Reading substitutions in a minibinder against an anti-sigma factor antagonist

The target is an anti-sigma factor antagonist from Amycolatopsis bartoniae. Its binding site combines helices and loops, with exposed hydrophobic side chains and several charged ones.

Target sequence: MRVNVEKHGEGTVLAVSGDIDMVTAPEFEKQVLAVVRERPGTLVVDLGGVDFLGSAGLTALVAAHQEAGDHTELKVVAASSATARPLQLTGLDQEIPVFATRDEALGG

Starting binder, 76 residues: GSLPSLEEMKKILEKLKKEYLEKYPSPEIEEVFEAILAYFSYRFKGKEFKKLIGKVSEEDAEIINDFEREFLKKLA

In silico complex, binder last:
Amino acid sequence: MRVNVEKHGEGTVLAVSGDIDMVTAPEFEKQVLAVVRERPGTLVVDLGGVDFLGSAGLTALVAAHQEAGDHTELKVVAASSATARPLQLTGLDQEIPVFATRDEALGG
Amino acid sequence: GSLPSLEEMKKILEKLKKEYLEKYPSPEIEEVFEAILAYFSYRFKGKEFKKLIGKVSEEDAEIINDFEREFLKKLA
């Protein structure tokens, strides 16, 4: 699993590649929480390179959403069944805005 | 169909849980499978789930990862 942080004005993109499972989710959570705690106006978690998103990864997104509160607008990019489906099954897509592309997430 | 009913999802998870526990009979692994079943069946994303999965050994984590991959394949 690899993570890249990109600054886009008042927004930040955290781009993730590989698998987010029980082995890798602790590092994923550490990285996303570190960015949220810097209080960017917007944080886009781009899962475009993610091949598997399990319950541990979903739990890290819940923690990020709770930490973001009213200070950071948390958004997720998830277009493949490997990422969009787990978000849909757990209803997390009803709580966190999910977009098909990074451009849509940044433009919104 | 797109989303399975909560009852259908629970049946799939229960079946997989029994299959995996036959191969890996462990009270620790069983506890995690029950928590995952609750996670997806009740959409309950609690602090207790995070604490539980954080205690899992690397070996058991691979078994649990395999379980979740099979579950999500059955819902695809």
């Amino acid at each position: 699993m690899r993570v890249n942080v990109e600054k886009h004005g008042e927004g930040t993109v955290l781009a993730v590649s590989g698998d987010i499972d029980m082995v890798t989710a602790p590092e994923f959570e550490k990285q996303v929480l570190a960015v949220v705690r810097e209080r960017p106006g917007t944080l886009v978690v781009d899962l475009g390179g993610v091949d598997f998103l399990g319950s541990a990864g979903l739990t890290a997104l819940v923690a990020a959403h709770q930490e973001a509160g009213d200070h950071t607008e948390l958004k997720v990019v998830a277009a493949s069944s490997a990422t969009a489906r787990p978000l849909q099954l757990t209803g997390l897509d009803q709580e966190i805005p999910v977009f098909a592309t990074r451009d849509e997430a940044l433009g919104g | 169909g797109s989303l399975p009913s909560l009852e259908e999802m629970k049946k799939i998870l229960e079946k997989l849980k029994k299959e995996y526990l036959e191969k890996y009979p462990s009270p620790e692994i069983e506890e995690v499978f029950e928590a995952i079943l609750a996670y997806f069946s009740y959409r309950f994303k609690g602090k207790e789930f995070k604490k539980l999965i954080g205690k899992v050994s690397e070996e058991d984590a691979e078994i649990i990862n395999d379980f979740e991959r099979e579950f999500l394949k059955k819902l695809a």

On the target, one loop carries Asp19, Asp21, Met22 and Val23, and another leads from Phe52 into a helix bearing Ser55, Ala56, Leu58 and Thr59. A further helix presents Arg85, Leu89 and Thr90. All structures and outcomes here come from computation, not experiment. Every substitution is in the binder, and each mutant is compared with the current lead, initially the starting design.

The first mutant changes leucine 3 to alanine and lysine 45 to glutamate, and is expected to reduce affinity. Leu3 rests on target Gln88 and Leu89, whereas the short alanine only grazes Arg85. Glu45 gives up the lysine's packing on target Val62 and Thr90 and its hydrogen bond to the Thr90 backbone. Either loss could matter.

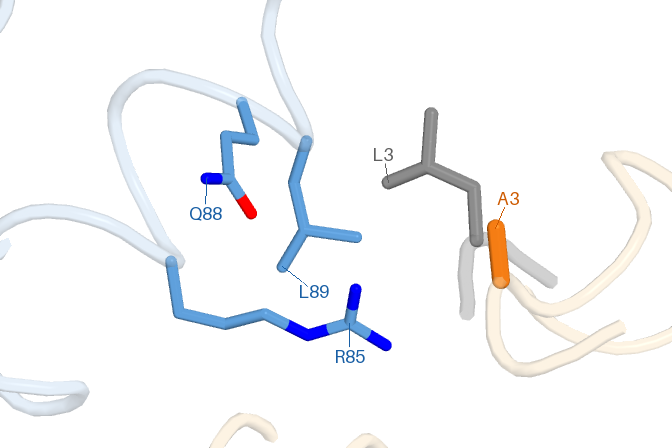
Leucine 3 to alanine near target Arg85, Gln88 and Leu89, with the old side chain gray, the new one orange and target residues blue. The close-ups each come from a single predicted structure, whose polar contacts are dashed; the text goes by what most predictions agree on, which may be fewer bonds.

Changing phenylalanine 40 to leucine and arginine 69 to histidine should leave predicted affinity about the same. Leucine only brushes target Leu58, Leu89 and Thr90, against which the ring packs. His69 stays on target Phe52 but loses the salt bridges to Asp19 and Asp21, which may therefore be dispensable. The starting design remains the current lead.

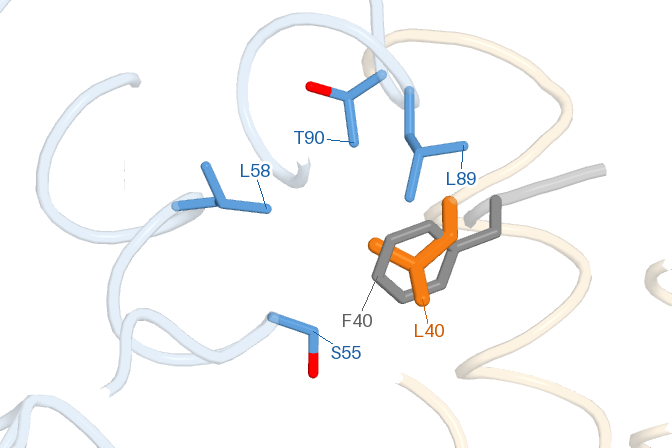
Phenylalanine 40 to leucine, with target Ser55, Leu58, Leu89 and Thr90.

Lysine 45 to glutamate, now with alanine 61 to lysine, is expected to have little effect and is not kept. Position 45 again leaves the interface, but Lys61 reaches target Met22 and binder Arg43 gains a salt bridge to target Glu95. Either Lys45 contributes little or these gains offset its loss.

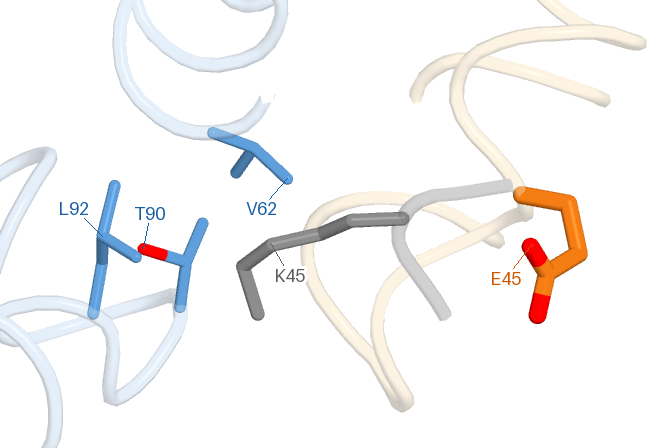
Lysine 45 to glutamate, with target Val62, Thr90 and Leu92.

Tyrosine 39 to tryptophan with asparagine 65 to methionine is expected to reduce affinity sharply. The larger ring extends to target Val62 but loses the hydrogen bond to the Thr59 backbone. Methionine reaches target Val23 yet cannot reproduce the asparagine's hydrogen bonds to Asp21 and the Met22 backbone. Broader packing is no guarantee of a better fit.

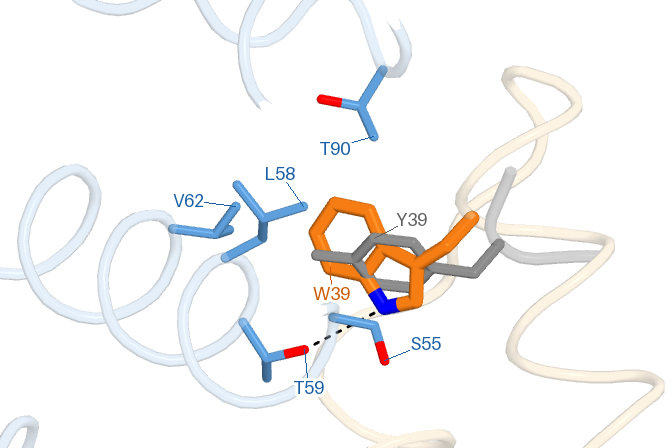
Tyrosine 39 to tryptophan, with target Ser55, Leu58, Thr59, Val62 and Thr90.

The next mutant, tyrosine 39 to phenylalanine and asparagine 65 to aspartate, is expected to enhance affinity. Phe39 keeps its packing on target Ser55, Leu58 and Thr90 without the hydrogen bonds to Thr59, suggesting that the ring matters more than the hydroxyl. Asp65 retains the bond to the target Met22 backbone, although it brings a like charge close to Asp21. The contacts do not readily explain the gain. Both substitutions pass into the current lead.

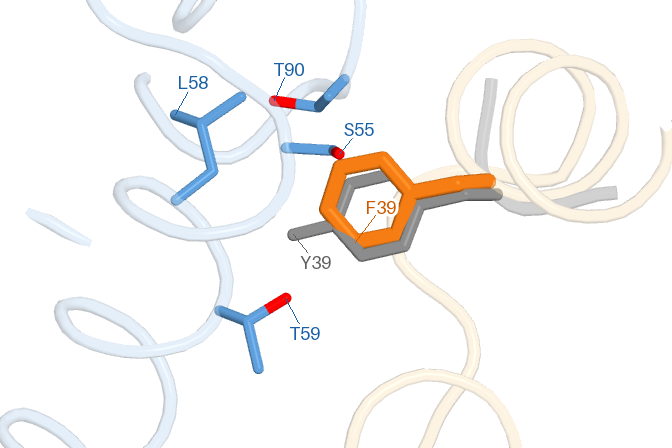
Tyrosine 39 to phenylalanine, with target Ser55, Leu58, Thr59 and Thr90.

With proline 4 to tyrosine and arginine 43 to threonine, affinity is expected to fall. Tyr4 abandons the proline's place on target Leu89, and binder Ser2 and Leu3 lose contacts too, perhaps because proline's rigidity positions this segment. Thr43 keeps neither the arginine's packing on target Thr90 and Gly91 nor its hydrogen bond to Gln94.

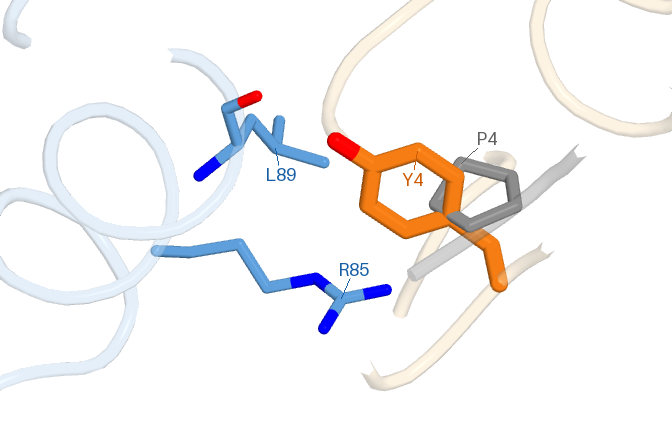
Proline 4 to tyrosine, with target Arg85 and Leu89.

A large reduction in affinity is expected from isoleucine 53 to glutamine with glutamate 68 to aspartate. Polar Gln53 still meets target Met22 but no longer Ala56. Asp68, one carbon shorter than glutamate, preserves the hydrogen bonds to target Ser55 while slipping off Gly54. Both binder rings at 39 and 40 also lose Ser55.

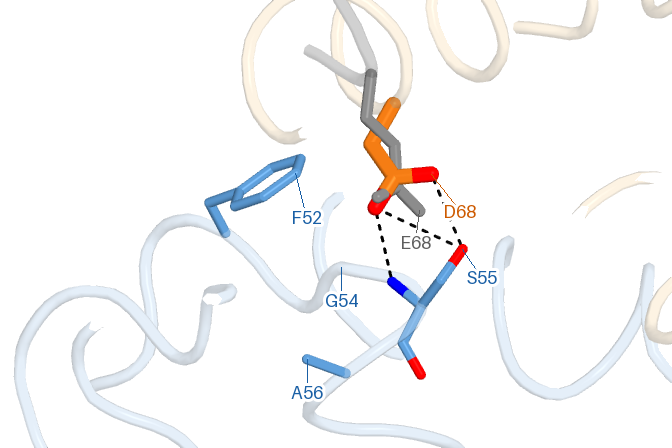
Glutamate 68 to aspartate, with target Phe52, Gly54, Ser55 and Ala56.

Pairing tyrosine 42 to glycine with glutamate 68 to aspartate is also expected to reduce affinity greatly. Position 42 has no lasting target contact either way, and Asp68 keeps the glutamate's partners, though binder Phe40 leaves target Ser55. The contacts explain little. A shorter acid may draw the chains out of alignment, or glycine may loosen its loop.

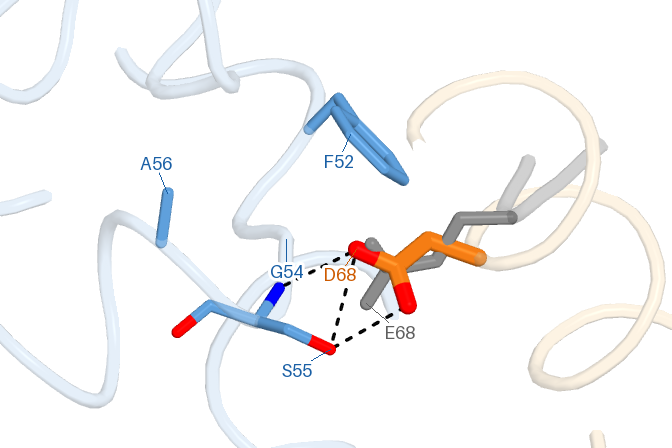
Glutamate 68 to aspartate, with target Phe52, Gly54, Ser55 and Ala56.

For glutamate 68 to alanine and arginine 69 to aspartate, the expected loss of affinity is severe. The mutant cannot be placed reliably on the target, so any explanation rests on chemistry. Alanine cannot make the glutamate's side-chain hydrogen bonds to target Ser55, and Asp69 would face target Asp19 and Asp21 with a repelling charge.

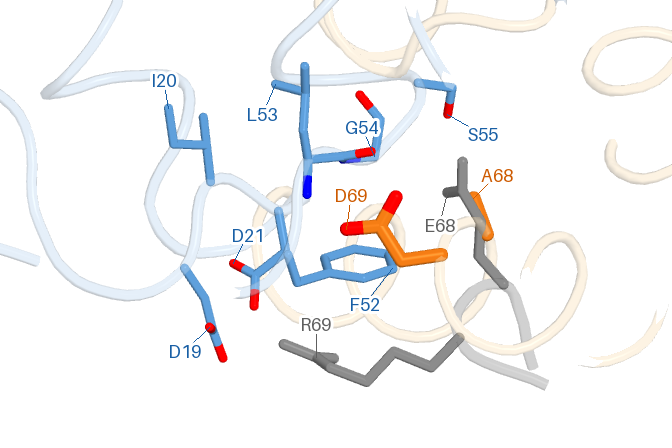
Glutamate 68 to alanine and arginine 69 to aspartate, laid onto the earlier design's pose, with target Asp19, Asp21, Phe52 and Ser55.

Isoleucine 36 to threonine plus glutamate 62 to arginine is expected to reduce affinity substantially. Both original residues barely reach the target. Thr36 loses a faint contact with target Ser55, while Arg62 settles against Val23. Binder Glu68 meanwhile comes off target Phe52 and Gly54, so the harm may be indirect.

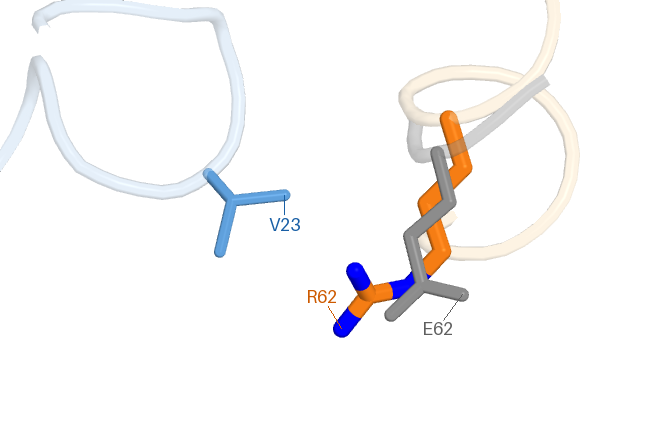
Glutamate 62 to arginine, with target Val23.

Affinity is expected to drop steeply with isoleucine 53 to threonine and glutamate 62 to methionine. The smaller, more polar Thr53 holds target Met22 but loses Ala56, and Met62 only skims Val23, as glutamate does. Binder Phe40 and Lys50 also lose packing on the Ser55 helix, suggesting a poorer fit along it.

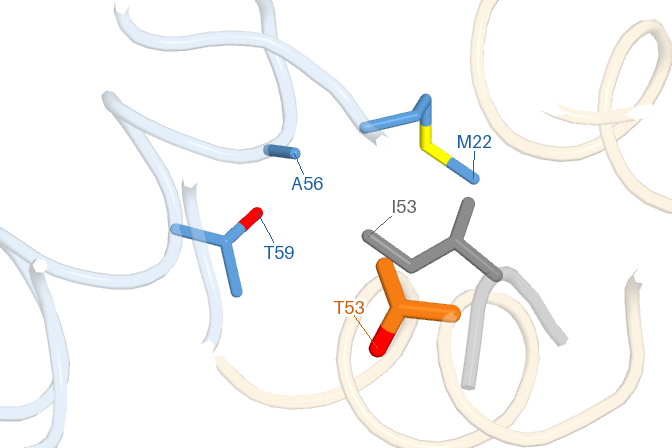
Isoleucine 53 to threonine, with target Met22, Ala56 and Thr59.

Leucine 3 to methionine together with phenylalanine 40 to isoleucine is expected to reduce affinity. Met3 keeps target Leu89 but not Gln88. Ile40 covers target Leu89 and Thr90 without spanning across to Ser55 and Leu58 as the ring does. Both substitutions preserve hydrophobic character, so shape may be the issue.

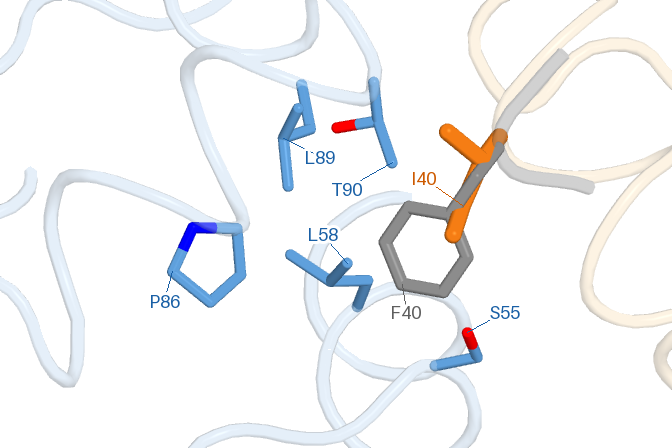
Phenylalanine 40 to isoleucine, with target Ser55, Leu58, Leu89 and Thr90.

Replacing isoleucine 53 with arginine and aspartate 65 with methionine is expected to reduce affinity markedly. Arg53 puts a charge beside hydrophobic target Met22 and loses Ala56. Met65 removes the like charge near target Asp21, but also the hydrogen bond to the Met22 backbone, which is missing in both mutants carrying this methionine.

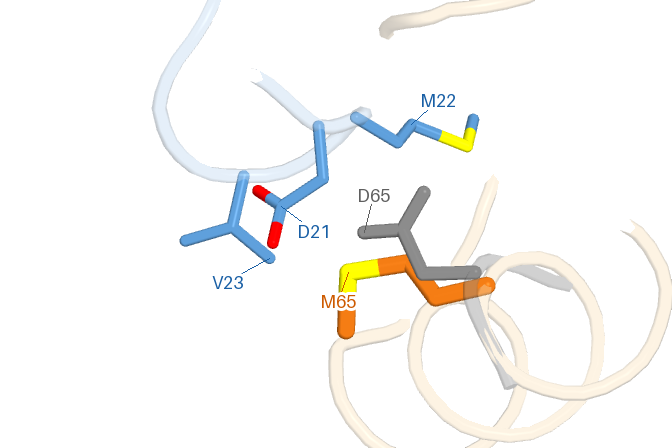
Aspartate 65 to methionine, with target Asp21, Met22 and Val23.

Phenylalanine 40 to methionine with arginine 69 to threonine brings a large expected reduction in affinity. Met40 keeps target Ser55 and Leu58 but lets go of Leu89 and Thr90. Thr69 forms no salt bridges and hardly reaches target Phe52. Since the earlier histidine mutant tolerates losing those bridges, lost packing is the likelier cause.

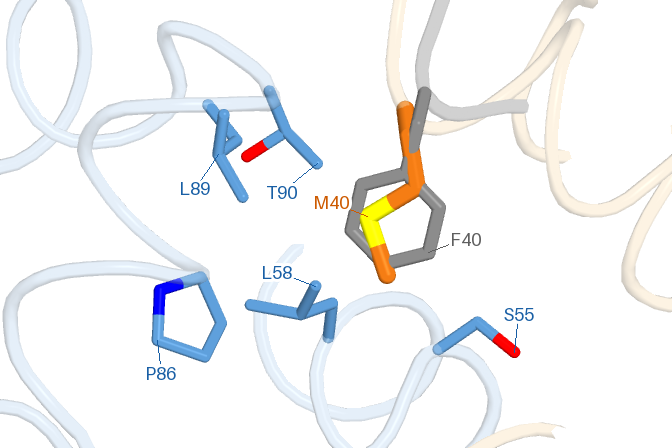
Phenylalanine 40 to methionine, with target Ser55, Leu58, Leu89 and Thr90.

Serine 5 to threonine and phenylalanine 44 to isoleucine are together expected to enhance affinity. Neither position holds a steady target contact before or after. Elsewhere, binder Tyr42 gains a hydrogen bond to the target Leu89 backbone, and Asp65 gains one to the Val23 backbone. The substitutions may adjust how the binder presents these residues. This mutant becomes the current lead.

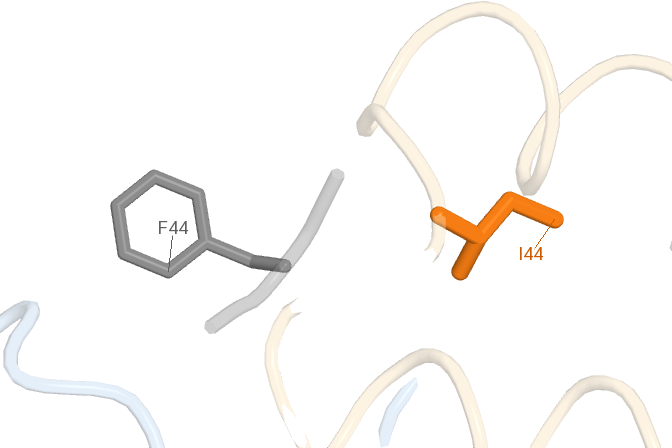
Phenylalanine 44 to isoleucine, with the old binder laid onto the new pose and no target residue close enough to draw.

Against this lead, phenylalanine 40 to tyrosine with isoleucine 64 to valine is expected to reduce affinity. Tyr40 keeps target Ser55 and Thr90 but loses Leu58 and Leu89, whose nonpolar surfaces may suit a hydroxyl poorly. Val64 still touches target Met22, but binder Ala61 no longer does, and Asp65 loses its bond to Val23.

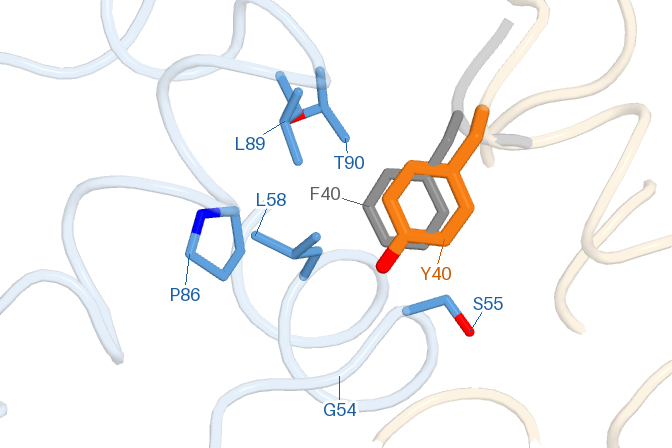
Phenylalanine 40 to tyrosine, with target Ser55, Leu58, Leu89 and Thr90.

When phenylalanine 40 to tyrosine accompanies glutamate 68 to aspartate, affinity is expected to fall heavily. Here Tyr40 keeps both target leucines but leaves Ser55. Asp68 still hydrogen bonds to Ser55, yet no longer packs against it or Gly54. The deeper loss than with Val64 suggests that the glutamate's length matters.

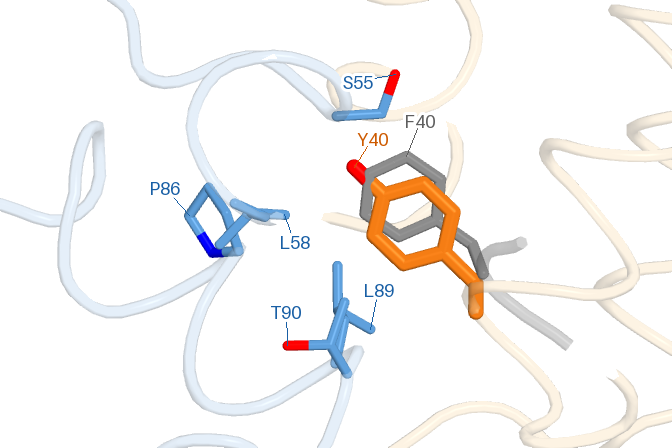
Phenylalanine 40 to tyrosine, with target Ser55, Leu58, Leu89 and Thr90.

Lysine 50 to arginine with isoleucine 53 to glutamine is expected to reduce affinity considerably. Arg50 preserves the salt bridge to target Glu29 but not the packing on Thr59, and Gln53 again loses Ala56. The backbone hydrogen bonds from binder Tyr42 to Leu89 and Asp65 to Val23 also disappear.

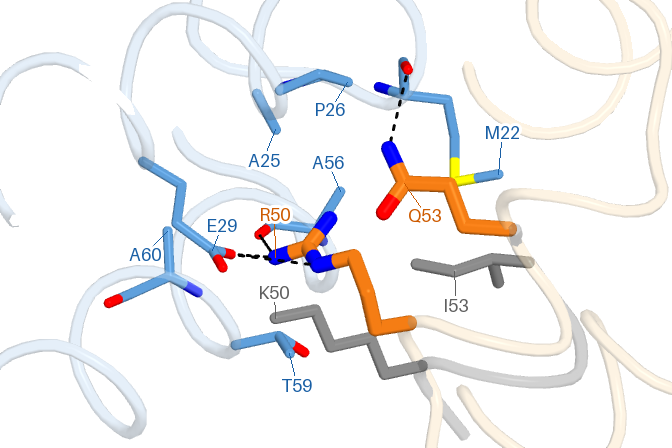
Lysine 50 to arginine and isoleucine 53 to glutamine, with target Met22, Glu29, Ala56 and Thr59.

The best design overall carries serine 5 to threonine, tyrosine 39 to phenylalanine, phenylalanine 44 to isoleucine and asparagine 65 to aspartate. Its interface is modelled with confidence, and its predicted affinity is far above that of the start.

Final sequence: GSLPTLEEMKKILEKLKKEYLEKYPSPEIEEVFEAILAFFSYRIKGKEFKKLIGKVSEEDAEIIDDFEREFLKKLA

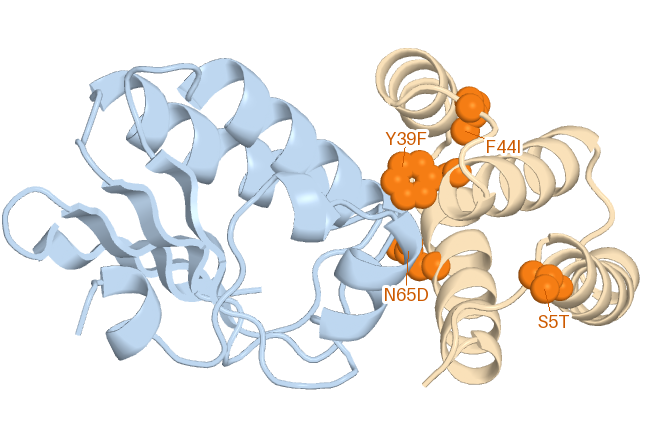
The final complex, with the target pale blue, the binder pale orange and side chains that differ from the start as orange spheres.

Because substitutions come in pairs, the lessons for single positions are inferences. The predictions favor binder phenylalanines at 39 and 40 across target Ser55, Leu58, Leu89 and Thr90, with Leu3 and Pro4 also covering Leu89. Around target Met22 they favor hydrophobic residues, especially Ile53, which also reaches Ala56.

Among polar groups, the predictions favor binder Glu68 at target Ser55, Asp65 at the Met22 and Val23 backbone, Tyr42 at the Leu89 backbone and Lys50 by Glu29. Position 69 appears to need a side chain that packs on target Phe52, such as arginine or histidine. They argue against shortening Glu68, a polar residue at 53, methionine at 65 and an acid at 69, and against isoleucine, methionine or tyrosine at 40.